Side-chain replacements in a minibinder against a Thiomicrorhabdus Hpt domain

The target, an Hpt domain-containing protein from an unclassified Thiomicrorhabdus: MQASQSSSHDVVSQERLDELNTLIGEQLPLVLNTYIDTSSINVDELLNAQERRDYIHMASVCHKLKGSASSIGATNLPQLCVQLEELLNQTKDINEIPKVLSMIQTENSAIIHTLKNYLNSLNT

The 64-residue starting binder: MRKKIEAEIEEIRGRIRQLDNEVLRLFLAYYLSNVVERGGDEEIEAFLRKMRRIIDEHEEEERR

The site lies mostly on target helices. From the binder's second helix, E22 and L26 rest on target T34, and V23 on target T34, Y35 and S68. F27, Y30 and Y31 cover a largely nonpolar patch formed by target L20, L23, I24, Q27, L30 and V31. Binder N21, in the preceding loop, hydrogen-bonds to target S68 and the K64 backbone, and binder E62, in the third helix, to target H63.

Every structure and outcome here comes from computation, and none from an assay. Each step modifies the template, the best design so far, and is compared with it. Residues belong to the binder unless marked as the target's.

1. Predicted binding after D20->Y and N34->L is on par with that of the template, which is kept. D20 only grazes target K64, and N34 target L23, I24 and Q27. The binder adopts a different pose in which neither new side chain makes a steady contact, so the added hydrophobic surface apparently goes unused.

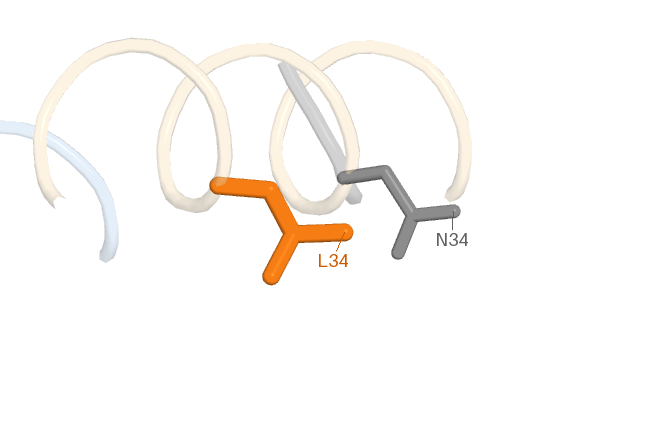
N34->L, with the old binder laid onto the new pose and no target residue near enough to draw; close-ups show old side chains gray, new ones orange and target residues blue. Throughout, dashed lines are the polar contacts of just the one model drawn; a bond that most other predictions lack is treated as absent in the text.

2. With E22->F, L26->K and Y31->L, predicted affinity falls. The variant cannot be placed reliably, so only the old contacts are a guide: E22 and L26 lie against target T34, and Y31 against target L23. Putting a charged lysine in a packing position is one plausible cost.

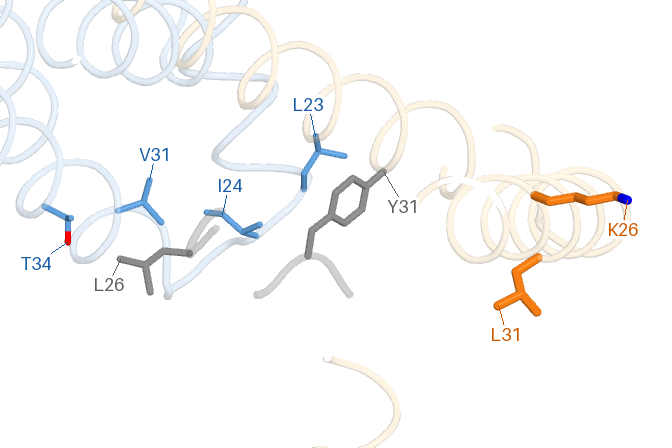
Y31->L and L26->K, overlaid on the earlier pose with target L23, I24, V31 and T34.

3. The pair E22->T and N34->M is classed as compromising predicted affinity. Its binding geometry is uncertain. Threonine is shorter than the glutamate touching target T34 and less suited to a helix, but its effect cannot be separated from that of the methionine.

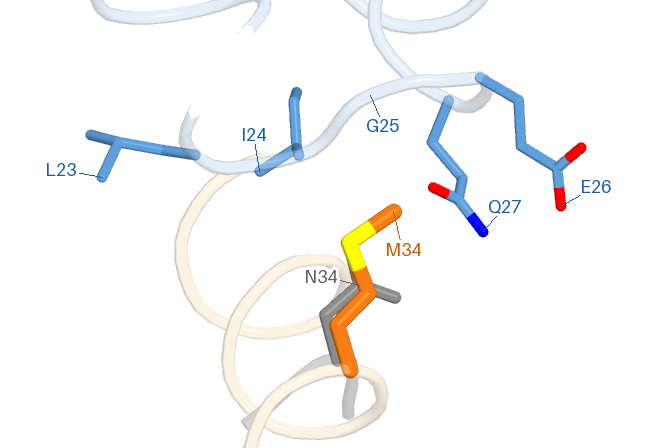
N34->M, overlaid on the earlier pose beside target L23 through Q27.

4. On this prediction, E22->Q, Y30->P and N34->Q would make binding weaker. No dependable complex emerges. Proline removes the ring that covers target I24, Q27, L30 and V31, and it interrupts hydrogen bonding in mid-helix, making it the likeliest cause.

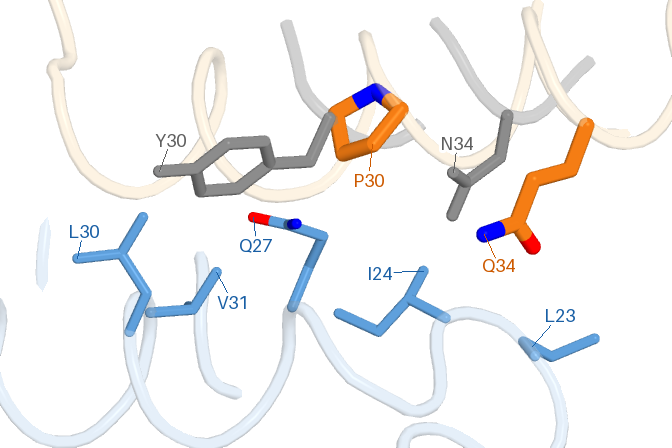
Y30->P and N34->Q near target L23, I24, Q27, L30 and V31.

5. For N21->H, Y30->S and N34->M, the computed affinity points down. The binder's placement is again unresolved. Histidine may not reproduce the two hydrogen bonds of N21, and serine is too small to cover the patch beneath Y30. Either loss could suffice.

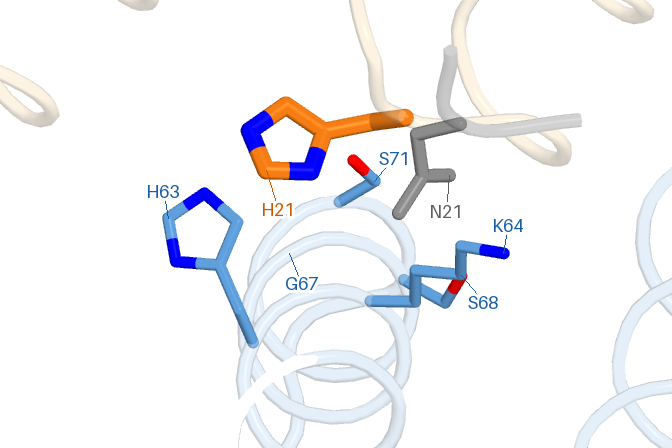
N21->H among target H63, K64, G67, S68 and S71.

6. The variant with E22->L and Y31->H behaves in the model as a poorer binder, with no trustworthy pose. Histidine offers target L23 a smaller, more polar ring than tyrosine. Every variant lacking E22 has also fared worse so far, although none changes it alone.

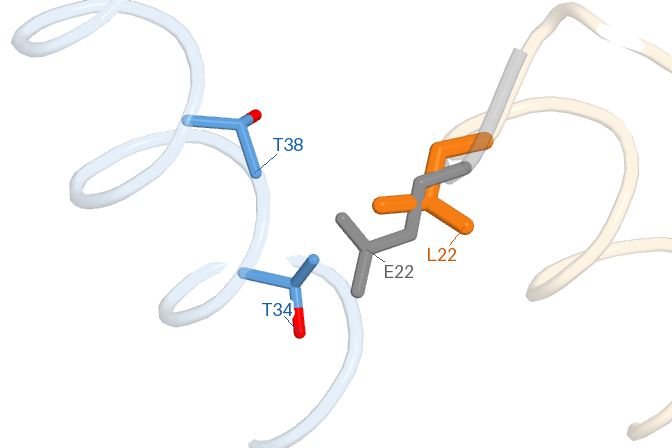
E22->L, overlaid on the earlier pose with target T34 and T38.

7. Predicted binding after L24->E and Y30->F is far better, and this variant becomes the template. Position 24 skims target S71 both before and after, while F30 keeps the tyrosine's partners, target I24, Q27, L30 and V31. A ring without a hydroxyl may suit this mostly nonpolar surface, but the unchanged contacts do not explain so large a gain.

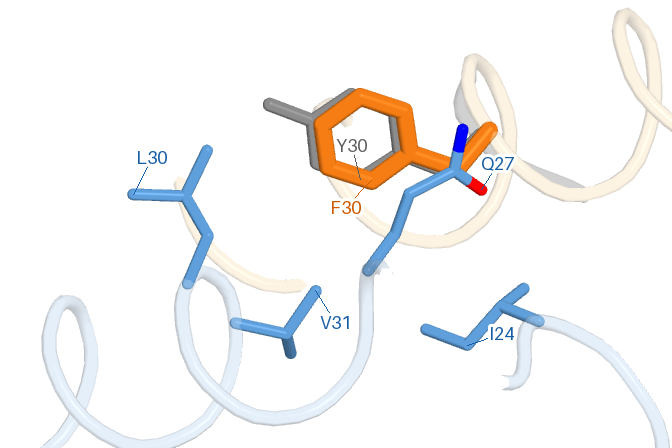
Y30->F against target I24, Q27, L30 and V31.

8. With F27->H and Y31->F, modelled affinity falls sharply, and the pose becomes uncertain. In the template, F27 sits on target L20, L23 and I24, and Y31 on target L23. Those aliphatic side chains offer no partners for histidine's nitrogens, which makes F27->H the more suspect replacement.

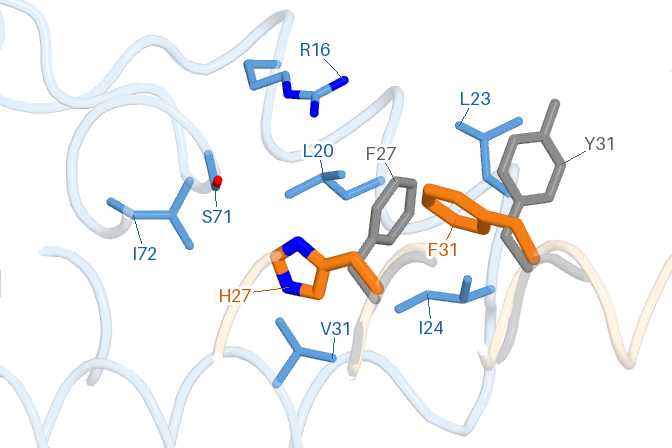
F27->H and Y31->F, overlaid on the earlier pose near target L20, L23 and I24.

9. Together, G14->R, V23->I and N34->R rate as an improvement in predicted affinity, and all enter the template. I23 retains target T34, Y35 and S68 and also reaches target S71. Where N34 hardly made contact, the longer R34 lies along target L23 and I24 and hydrogen-bonds to the backbone of target T22 and L23. Both plausibly help, whereas position 14 has no steady contact. Elsewhere, E24 gains a hydrogen bond to target S71, and N21 switches its backbone partner from target K64 to G67.

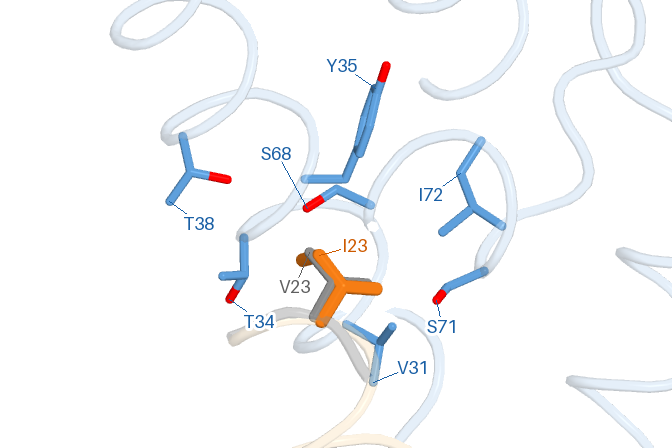
V23->I with target T34, Y35, S68, S71 and their neighbours.

10. On this prediction, E22->I, I23->M and F27->Y would make binding much weaker. The model finds no convincing arrangement. Flexible methionine may fit between target T34, Y35, S68 and S71 less well than branched isoleucine, and tyrosine brings a hydroxyl to the nonpolar surface under F27.

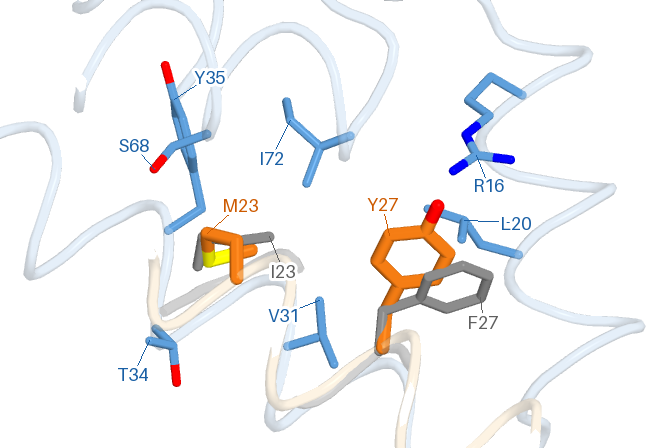
I23->M and F27->Y near target L20, V31, T34, Y35 and S68.

11. For I5->L and E24->P, the computed affinity points up, and both are carried forward. Position 5 makes no steady contact. P24 gives up the hydrogen bond to target S71, but proline is well tolerated in a helix's first turn and may stiffen it. E61 gains packing against target H63 and a salt bridge to target K66, and N21 returns from the backbone of target G67 to that of K64. These shifts may outweigh the lost packing of E22 on target T34 and I23 on target S71.

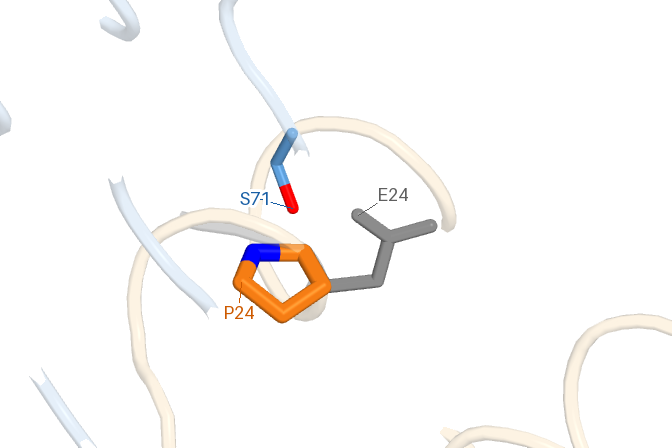
E24->P beside target S71.

12. The variant with E22->P, I23->M and Y31->L behaves in the model as a far poorer binder, whose position is unsettled. In the template, E22 now touches target T38 and forms a salt bridge with target K64, which proline cannot do. The packing of I23 and Y31 is altered too, so the cause remains open.

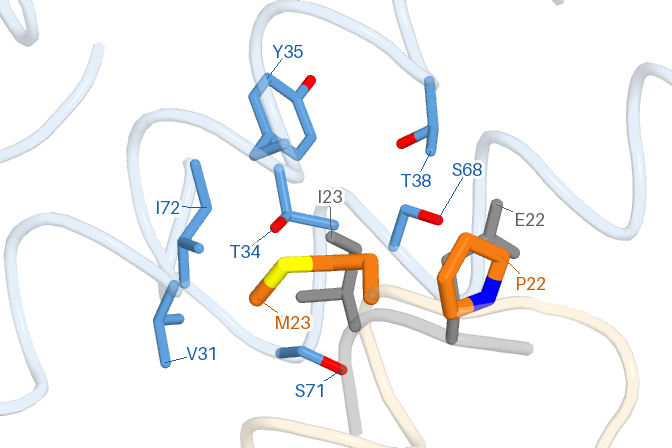
I23->M and E22->P near target T34, Y35, T38 and S68.

13. Predicted binding after N21->D, Y31->A and M51->I is far worse than that of the template. D21 hydrogen-bonds to target S68 and its backbone but loses the backbone of target K64, perhaps because aspartate lacks asparagine's donor group. A31 only brushes target L23 and I24, giving up the tyrosine's packing. Position 51 has no steady contact, and E22 regains target T34.

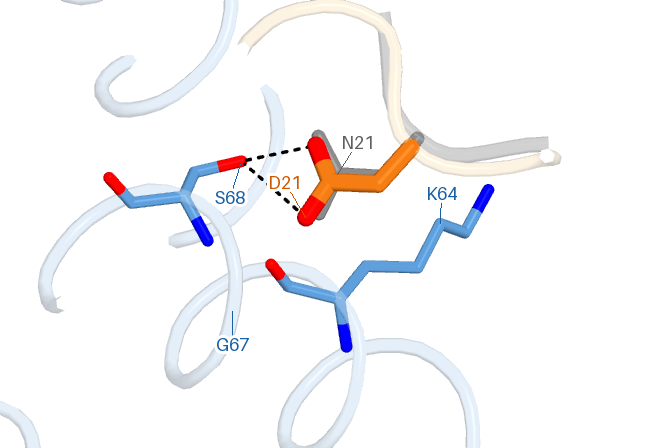
N21->D with target K64, G67 and S68.

14. With F27->M and E62->V, expected affinity drops steeply. M27 keeps target L20 and reaches target S71 but leaves target L23 and I24, while E22 picks up target T34. Position 62 is by now only in marginal contact with target H63, as either residue. Suspicion therefore falls on how methionine fits at 27.

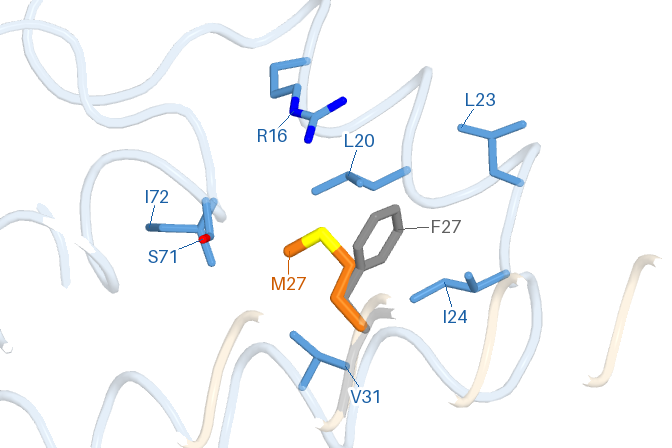
F27->M near target L20, L23, I24 and S71.

15. The pair K4->E and L26->M is classed as improving predicted affinity and joins the template. L26 rests on target T34 alone, whereas the longer M26 also reaches target L30 and V31. This wider nonpolar contact is the likely benefit, since position 4 has no steady partner. R34 loses its hydrogen bond to the backbone of target L23.

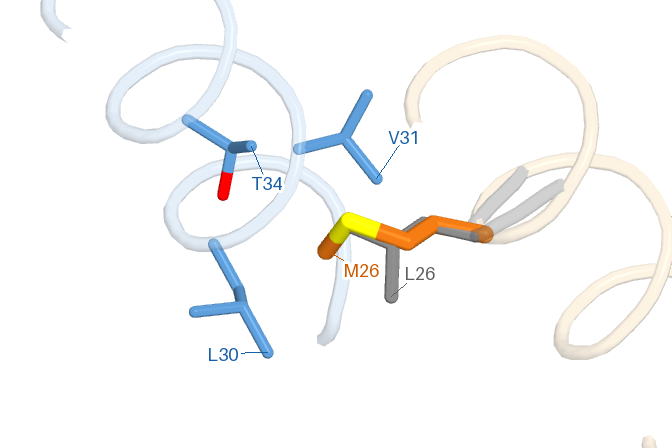
L26->M against target L30, V31 and T34.

16. On this prediction, F27->I and R64->T would make binding about the same, so the template stands. I27 keeps target L20 and exchanges target L23 and I24 for V31 and S71. Methionine lost the same two contacts in step 14 without gaining target V31, so side-chain shape may matter more than aromaticity. T64 removes a positive charge near target K66 and just touches target H63.

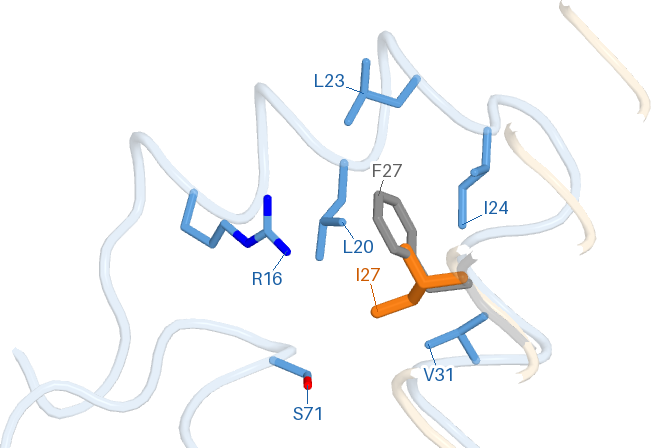
F27->I near target L20, L23, I24, V31 and S71.

17. For F30->Y and R34->D, the computed affinity points far down. Y30 retains target I24, Q27 and V31 but loses target L30. R34 lies on target L23 and I24 and hydrogen-bonds to the latter's backbone, whereas short, acidic D34 scarcely reaches target L23. The result agrees with steps 7 and 9 without isolating either position.

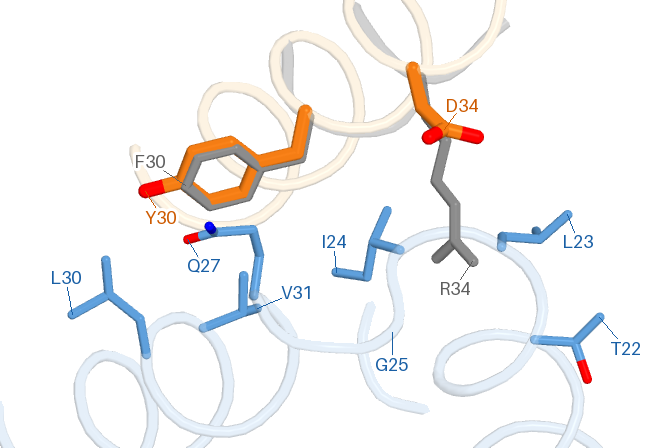
F30->Y and R34->D near target L23, I24, Q27, L30 and V31.

18. The variant with M26->A, Y31->M and E61->V behaves in the model as a much weaker binder and cannot be positioned with confidence. Alanine is too short to span target L30, V31 and T34, and valine cannot form the salt bridge to target K66. Both are plausible costs, alongside the loss of the ring on target L23.

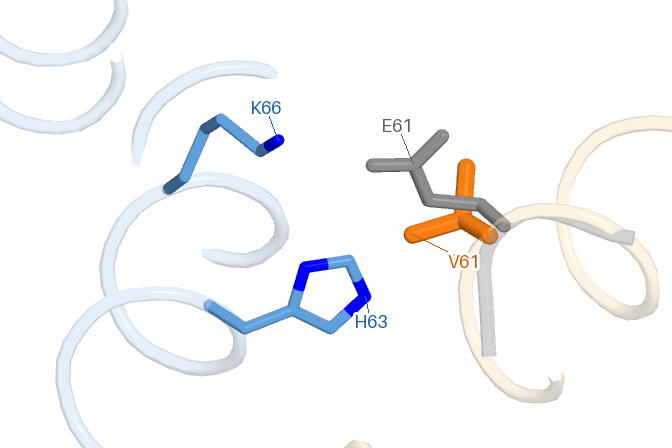
E61->V, overlaid on the earlier pose with target H63 and K66.

19. Predicted binding after F27->I, Y31->A and D56->M is better, and all three are adopted. I27 again contacts target L20, V31 and S71, A31 merely grazes target L23 and I24, and position 56 has no steady partner. E22 loses its packing on target T38. The contacts do not explain the gain. The ring at 31 appears dispensable here, which casts more suspicion on N21->D in step 13, although that template differed.

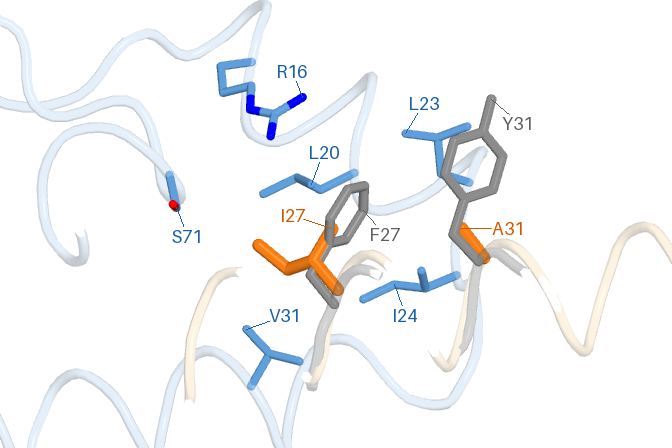
F27->I and Y31->A near target L20, L23, I24, V31 and S71.

The design from step 19 is the best overall, with a confidently modelled interface and predicted binding far better than at the start.

Its sequence: MRKELEAEIEEIRRRIRQLDNEIPRMILAFALSRVVERGGDEEIEAFLRKMRRIIMEHEEEERR

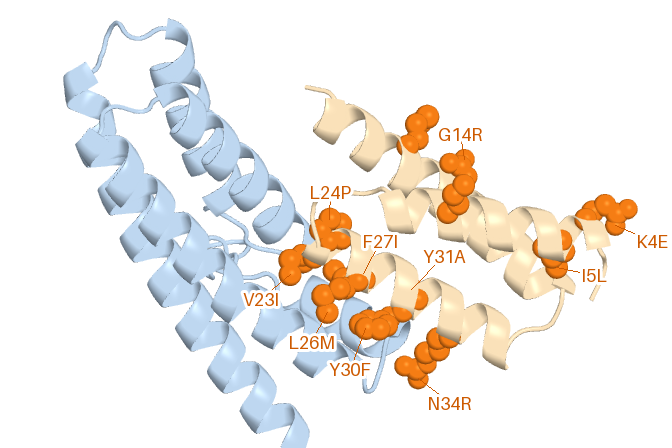
The final complex, with the target pale blue, the binder pale orange and side chains that differ from the start as orange spheres.

The predictions favor a nonpolar face on the binder's second helix: isoleucine at 23 against target T34, Y35 and S68, methionine at 26 across target L30, V31 and T34, isoleucine or phenylalanine at 27 on target L20, and phenylalanine at 30 over target I24, Q27, L30 and V31. Proline suits position 24, and position 31 can be small, at least alongside I27.

Around this face they favor specific polar contacts: N21 to target S68 and the K64 backbone, R34 to the backbone of target I24, and salt bridges from E22 and E61 to target K64 and K66.

They disfavor variants that replace N21 or E22, put methionine at 23, shrink 26 or 30, make 34 acidic, or place methionine or a polar ring at 27. Because replacements always come in groups, each of these preferences remains an inference.